Side-chain edits to a minibinder against the mold-specific m46 protein

The site on the mold-specific m46 protein of leotiomyceta offers a binder few large hydrophobic groups to grip. It consists largely of glycine, alanine, serine and cysteine, interspersed with a proline and longer polar side chains. A binder must therefore pack against small residues and backbone while compensating the polar groups from which it displaces water.

Target sequence: MRLRDLTALLLLAPSSAHTSSVQAREAIPAELSARACTYNGCQCVSGLAQGVYCGNCVVGAGTYAIKTKRVRTHAFECSPGGGCCSYRAASDCGTSRARCRSGSAN

Starting minibinder, 72 residues: QLSKATLRFRLRENAKYLIRRERQGKSVKKSPPDRDYARMVLADARQLEAAMGGKLSKRDRDLRRQVAAFLQ

Co-folded model of the target and the binder:
Amino acid sequence: MRLRDLTALLLLAPSSAHTSSVQAREAIPAELSARACTYNGCQCVSGLAQGVYCGNCVVGAGTYAIKTKRVRTHAFECSPGGGCCSYRAASDCGTSRARCRSGSAN
Amino acid sequence: QLSKATLRFRLRENAKYLIRRERQGKSVKKSPPDRDYARMVLADARQLEAAMGGKLSKRDRDLRRQVAAFLQ
């Protein structure tokens, strides 16, 4: 049989070729873009990518991104060295749609 | 577009982190993650300078210069 089906290719191929494009497009939400981030003494977990983390963001092993002065409904800016400042309350924070530069909403 | 306060916070925190890495002998330019943070510091400084009407404080100019040197 001159089968040109290549069906065997589909069975053997790891067909996840499109999974490599799952790049999170981290955008500064408009709500926070003009808002000053205030140093209030908070601390973030060290080693986080620079960016915005809601108080309900979990970053590995059930660890919250915000170590001290965490408020679920507030957005924070974290730096890799553990630096933290607060944007205060943000409408997405505390919800399943919370912005987390890395990790996920809890 | 981040606020001036946010850009200043990020610039200073990341610059301090990189300076500490260099002082500990952990070459920033040989570390891909640290190179990325150095580029971020320079981009944040550029944005802060634009937001400040083309001016940066002496402290922020010195931090920019030091971080730029780490990439050489």

All structures and binding effects described here come from computation, not from measurement.

In the starting model, binder S3 hydrogen bonds to the backbone of target S33 and R35. Along the binder's first helix, A5 rests on target A36, T6 meets C37, and F9 lies across E77, G83, C84 and C85. Binder R10 forms a salt bridge with target E77, E13 touches G83, and N14 hydrogen bonds to Q50. From the second helix, Y37 and M40 reach target P80 and Q50, respectively. Each step edits the binder, starting from the running best, and is compared with that design.

Step 1. The edits T6->S and Y37->L are together predicted to destabilize the complex. Binder T6 packs against target C37 and hydrogen bonds to its backbone, while Y37 rests on target P80. Serine keeps the hydroxyl but lacks the methyl group, and leucine replaces a ring with a smaller aliphatic group. The variant cannot be placed reliably, and the two effects cannot be separated. The starting design remains the running best.

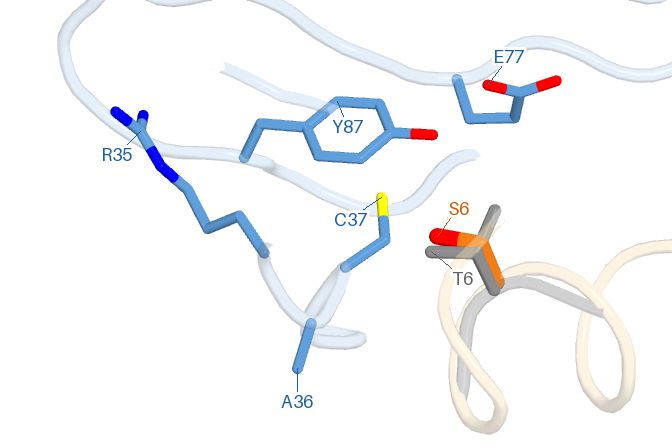
T6->S overlaid on the earlier pose near target A36 and C37, with the old side chain gray, the new one orange and target residues blue. Throughout, dashed lines are the polar contacts of just the one model drawn; the description keeps to bonds found in a majority of the models.

Step 2. Combining F9->V with R10->N scores below the running best. These first-helix neighbors both contact target E77, with F9 extending over G83, C84 and C85 and R10 reaching Q50. Valine offers less surface than phenylalanine, and neutral asparagine cannot form a salt bridge. Either loss could matter, although the new geometry is uncertain. Neither edit is kept.

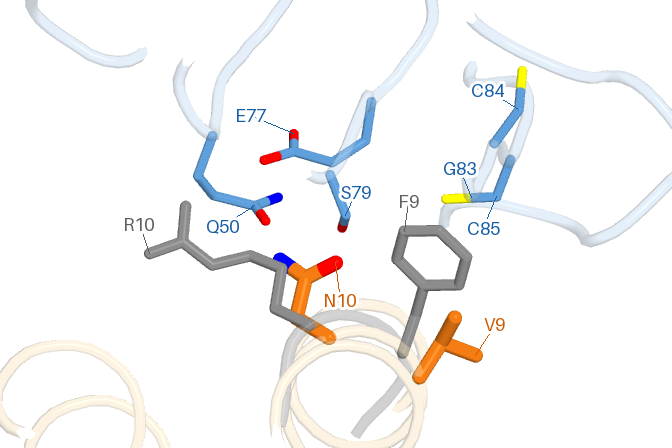
F9->V and R10->N overlaid on the earlier pose, with target Q50, E77 and G83 to C85.

Step 3. The pair S3->I and T6->E is computed to be unfavorable. Both original residues are small and hydrogen bond to target backbone, S3 at S33 and R35, and T6 at C37. The replacements are larger and lack hydroxyls, so they may fit poorly this close to the main chain. No dependable binding mode emerges to confirm this, and the pair is dropped.

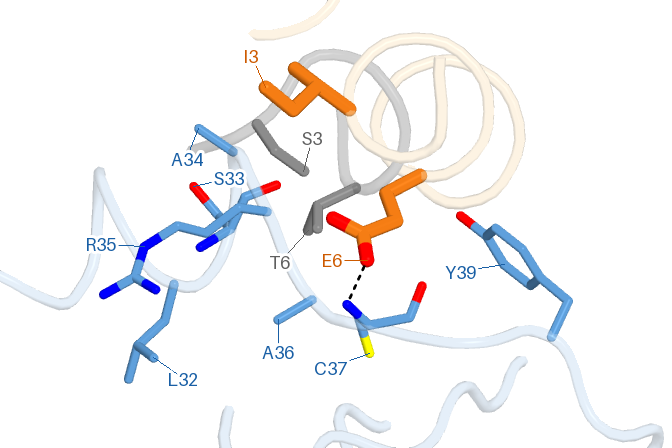
S3->I and T6->E beside target S33, R35, A36 and C37.

Step 4. With F9->M and N14->S, the design scores below the running best. Methionine is hydrophobic, but lacks the flat, rigid face that F9 presents to the target around C84. Serine may be too short to reproduce the hydrogen bond from N14 to target Q50. Both explanations are inferred from the old contacts, because the variant's placement is unclear. The running best is unchanged.

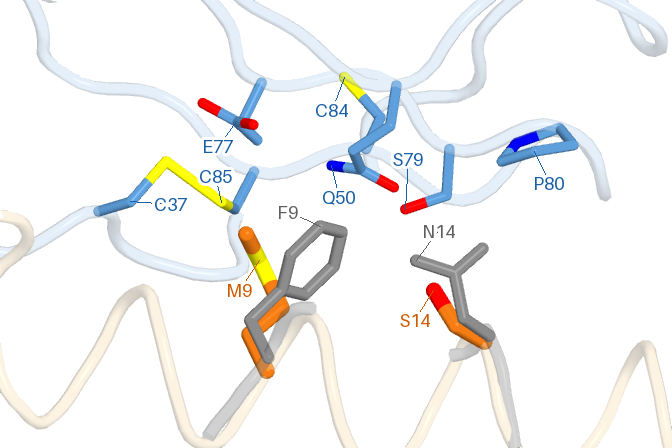
F9->M and N14->S superimposed on the earlier pose, near target Q50, E77, C84 and C85.

Step 5. On its own, F9->I is predicted to destabilize the complex. The new contacts are unresolved, but this step isolates the position and indicates that hydrophobicity alone is insufficient. A beta-branched side chain probably cannot cover target E77, G83, C84 and C85 as the phenyl ring does. The binder keeps F9.

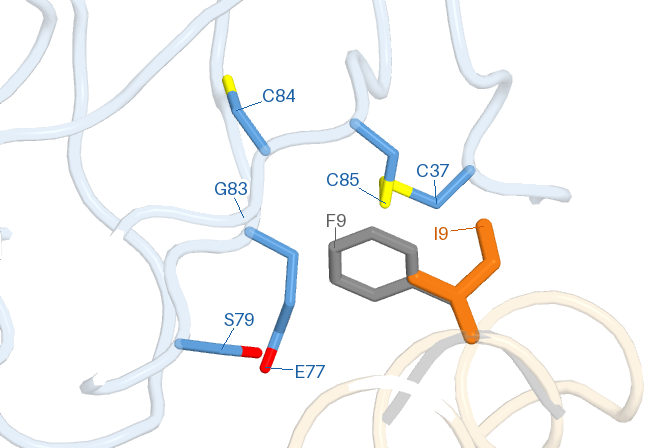
F9->I overlaid on the earlier pose, with target E77, S79 and G83 to C85.

Step 6. Together, R10->E and E13->D are computed to be unfavorable. The first edit replaces the salt-bridge partner of target E77 with a like charge, and the second shortens the side chain lying against target G83. Repulsion and lost reach are both plausible causes, but the model yields no trustworthy arrangement to distinguish them. Both edits are discarded.

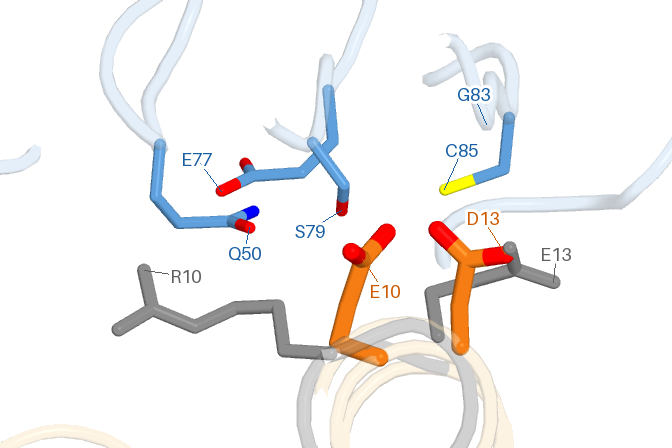
R10->E and E13->D set on the earlier pose, with target Q50, E77 and G83.

Step 7. The variant carrying F9->L and E13->N scores below the running best. Binder F9 and E13 sit a helical turn apart and both touch target G83. Leucine suits a helix but is not planar, and asparagine is shorter than glutamate and uncharged. Poorer coverage of this patch is a reasonable inference, though the bound geometry is undetermined. The edits are not retained.

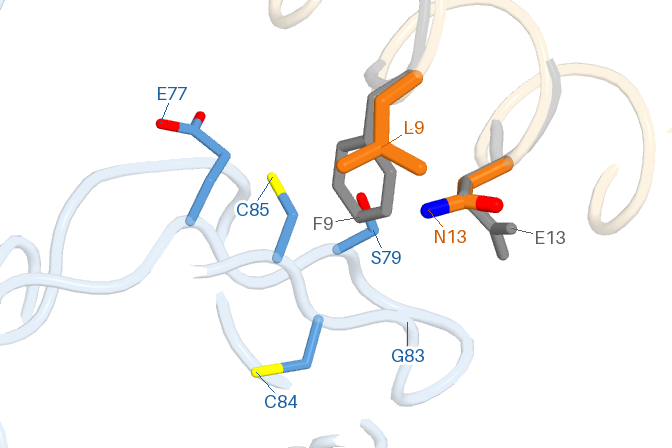
F9->L and E13->N overlaid on the earlier pose, near target E77 and G83 to C85.

Step 8. The edit Q1->H scores about level with the running best. At the binder's N terminus, glutamine only grazes target S33 and A34, and histidine merely brushes S33. Exchanging polar side chains at so peripheral a position appears to change little. Q1 stays.

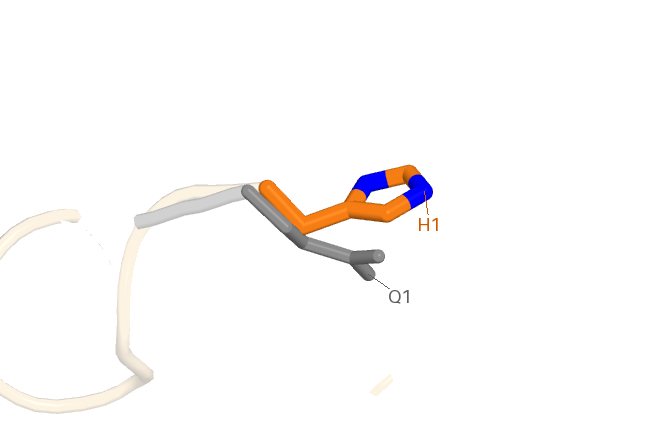
Q1->H, with no target residue near enough to be drawn.

Step 9. Introducing L2->F and Y17->R is predicted to destabilize the complex. Binder L2, in the opening loop, has only glancing contact with target S33, as does first-helix Y17 with target G81. The edits add bulk at one position and positive charge at the other. Such marginal contacts do not explain the result, and the variant has no well-defined placement. It is set aside.

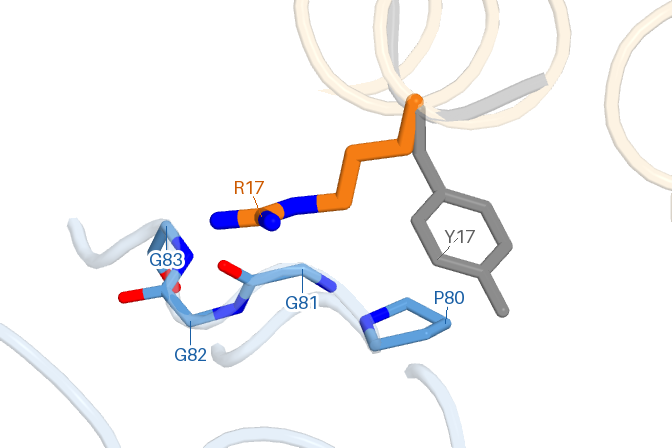
Y17->R superimposed on the earlier pose, beside target P80 to G83.

Step 10. The single edit M40->E is computed to be unfavorable. From the second helix, methionine lays a flexible, largely nonpolar side chain against target Q50. A carboxylate there would probably lose hydration without gaining a countercharge from the glutamine, although the model cannot locate it with confidence. M40 is retained.

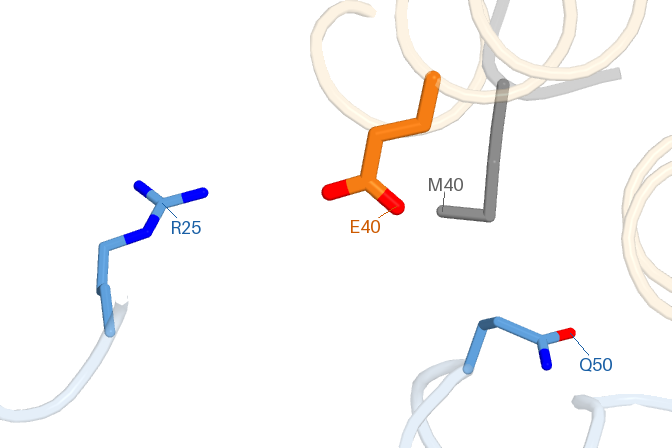
M40->E with target R25 and Q50.

Step 11. The combination of L2->W, F9->Y and Y17->S scores below the running best. Tyrosine preserves the ring at binder position 9 but adds a hydroxyl, which may be hard to accommodate against target E77 and G83 to C85. The other edits alter faint contacts with target S33 and G81. With simultaneous edits and an uncertain structure, the hydroxyl cannot be singled out. None is carried forward.

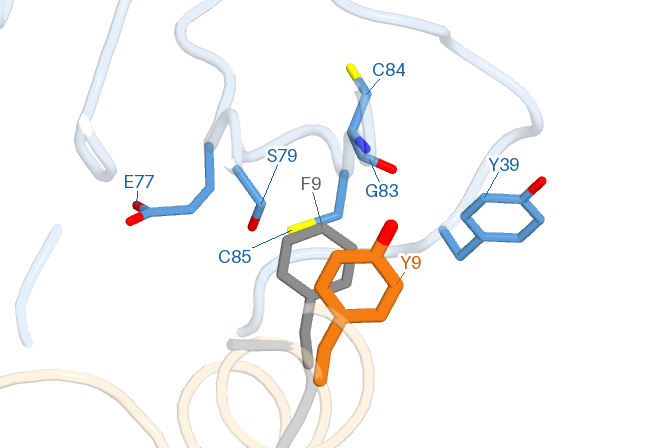
F9->Y overlaid on the earlier pose, with target Y39, E77 and G83 to C85.

Step 12. Pairing E13->K with Y17->R is computed to be unfavorable. Binder E13 lies against target G83, and Y17 skims G81, so the edits concentrate positive charge beside a glycine-rich stretch with no acidic side chain of its own. That may be a poor match, but the new contacts cannot be established. Y17->R also appears in step 9, likewise with a partner, so its own effect is unknown. The starting design is still the running best.

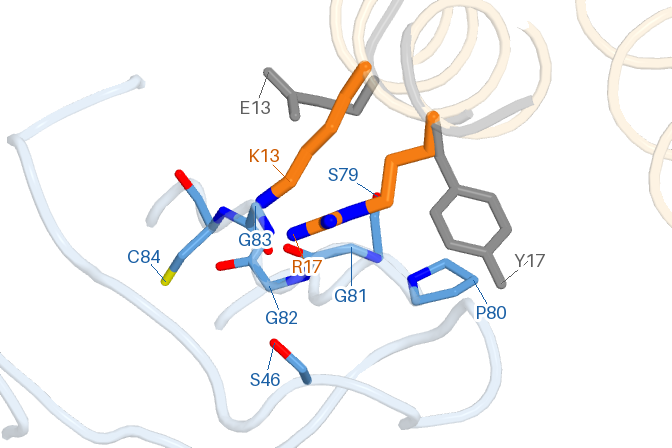
E13->K and Y17->R set on the earlier pose, along target S79 to C84.

Step 13. The edits A5->E and D36->Q are together predicted to stabilize the complex. Binder E5 packs against target A36, as alanine did, while position 36 in the binder's second helix has no persistent target contact before or after. Glutamate may offer more packing surface through its methylene groups, or relocating a negative charge may help, but the contacts do not identify a cause. The variant becomes the running best.

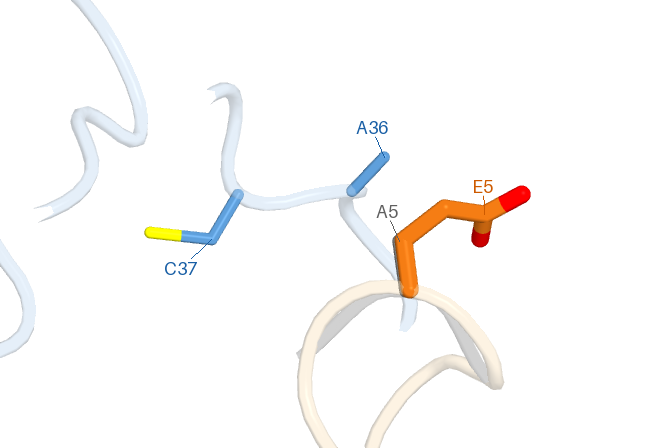
A5->E beside target A36 and C37.

Step 14. With L2->K, I19->L and L63->A, the design scores above the running best. Binder K2 only brushes target S33, as leucine did. Positions 19 and 63, in the first and third helices, make no lasting contact with the target in either form. Any benefit may arise within the binder, since lysine suits exposed loops and leucine and alanine favor helices, but the interface offers no explanation. All three edits are carried forward.

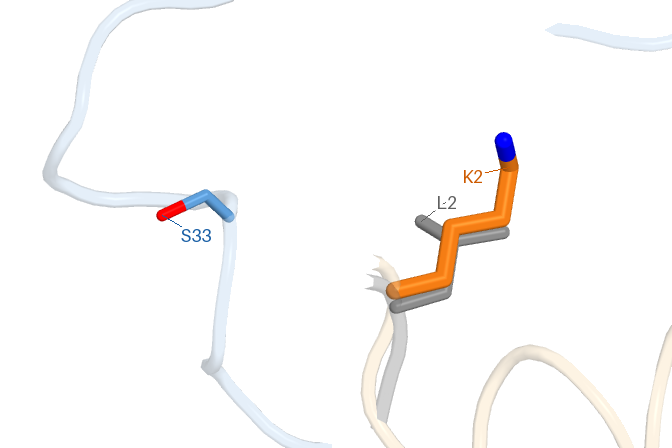
L2->K near target S33.

Step 15. The binder edits S31->N and P33->S are computed to be favorable. Position 31 lies in a loop and position 33 early in the second helix, and neither engages the target steadily before or after. Farther along that helix, however, binder Y37 gains packing against target Q50. Removing proline's backbone constraint, or altering the loop, may let the helix settle differently. Both edits enter the running best.

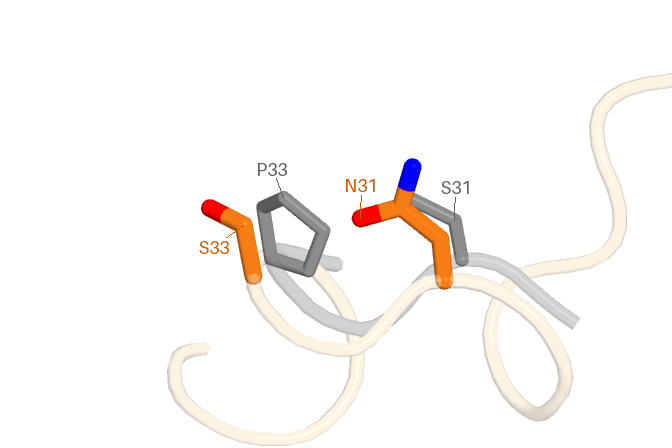
Binder edits S31->N and P33->S, with no target residue close enough to be drawn.

Step 16. Made alone, Y37->L is predicted to stabilize the complex. By now the tyrosine packs against target Q50 and P80 and hydrogen bonds to the Q50 backbone. Leucine keeps only the P80 contact, and binder Y17 also loses its packing on P80. The contact changes thus do not explain the gain, though an aliphatic group may fit the proline ring better. The contrast with step 1 suggests that T6->S was costly there, or that the intervening edits changed the context. L37 joins the running best.

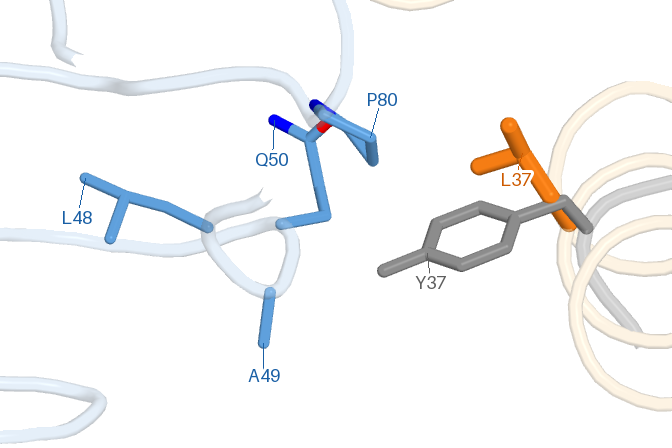
Y37->L with target L48, A49, Q50 and P80.

Step 17. The variant with E5->R and E13->R scores far below the running best. The binder glutamates rest on target A36 and G83, and neither forms a salt bridge with the target. Reversing both charges on an already arginine-rich helix could create internal repulsion, or the bulkier side chains could crowd these small target residues. No reliable bound structure is obtained, and neither edit can be blamed alone. Both are rejected.

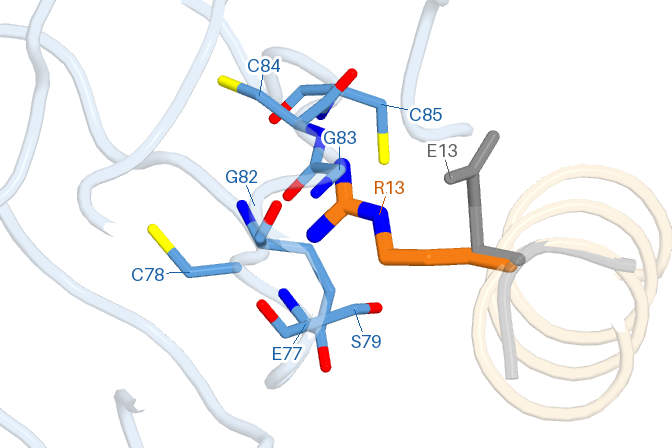
E13->R overlaid on the earlier pose, near target E77, S79 and G82 to C85.

The best design overall is that of step 16, which scores far above the start and has a confidently predicted interface. It carries L2->K, A5->E, I19->L, S31->N, P33->S, D36->Q, Y37->L and L63->A.

Final sequence: QKSKETLRFRLRENAKYLLRRERQGKSVKKNPSDRQLARMVLADARQLEAAMGGKLSKRDRDARRQVAAFLQ

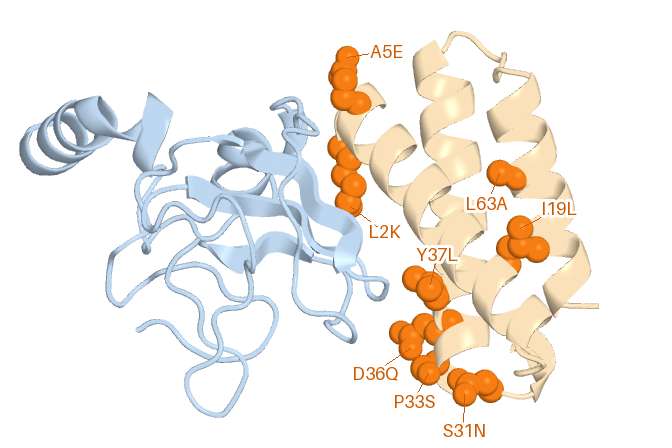
The final complex, with the target pale blue, the binder pale orange and side chains that differ from the start as orange spheres.

The predictions favor a binder whose first helix lays phenylalanine at position 9 across target E77 and G83 to C85, with R10 pairing with E77 and N14 hydrogen bonding to Q50. Around them, binder S3 bonds to the backbone of target S33 and R35, glutamates at positions 5 and 13 rest on target A36 and G83, and Y17 meets G81. The second helix supplies nonpolar side chains, leucine at 37 for target P80 and methionine at 40 for Q50. Single edits support the preferences at 9, 37 and 40, whereas the others rest on combined edits and modelled contacts. Binder T6 is retained, although it is not among the main final contacts.

The predictions disfavor isoleucine at binder position 9 and glutamate at 40. In combination with other edits, they also disfavor every other replacement tried for F9, loss of the positive charge at 10, shorter or basic residues at 13, and especially arginine at both 5 and 13. Positions outside the interface merit attention too, since edits there can improve predicted binding without touching the target.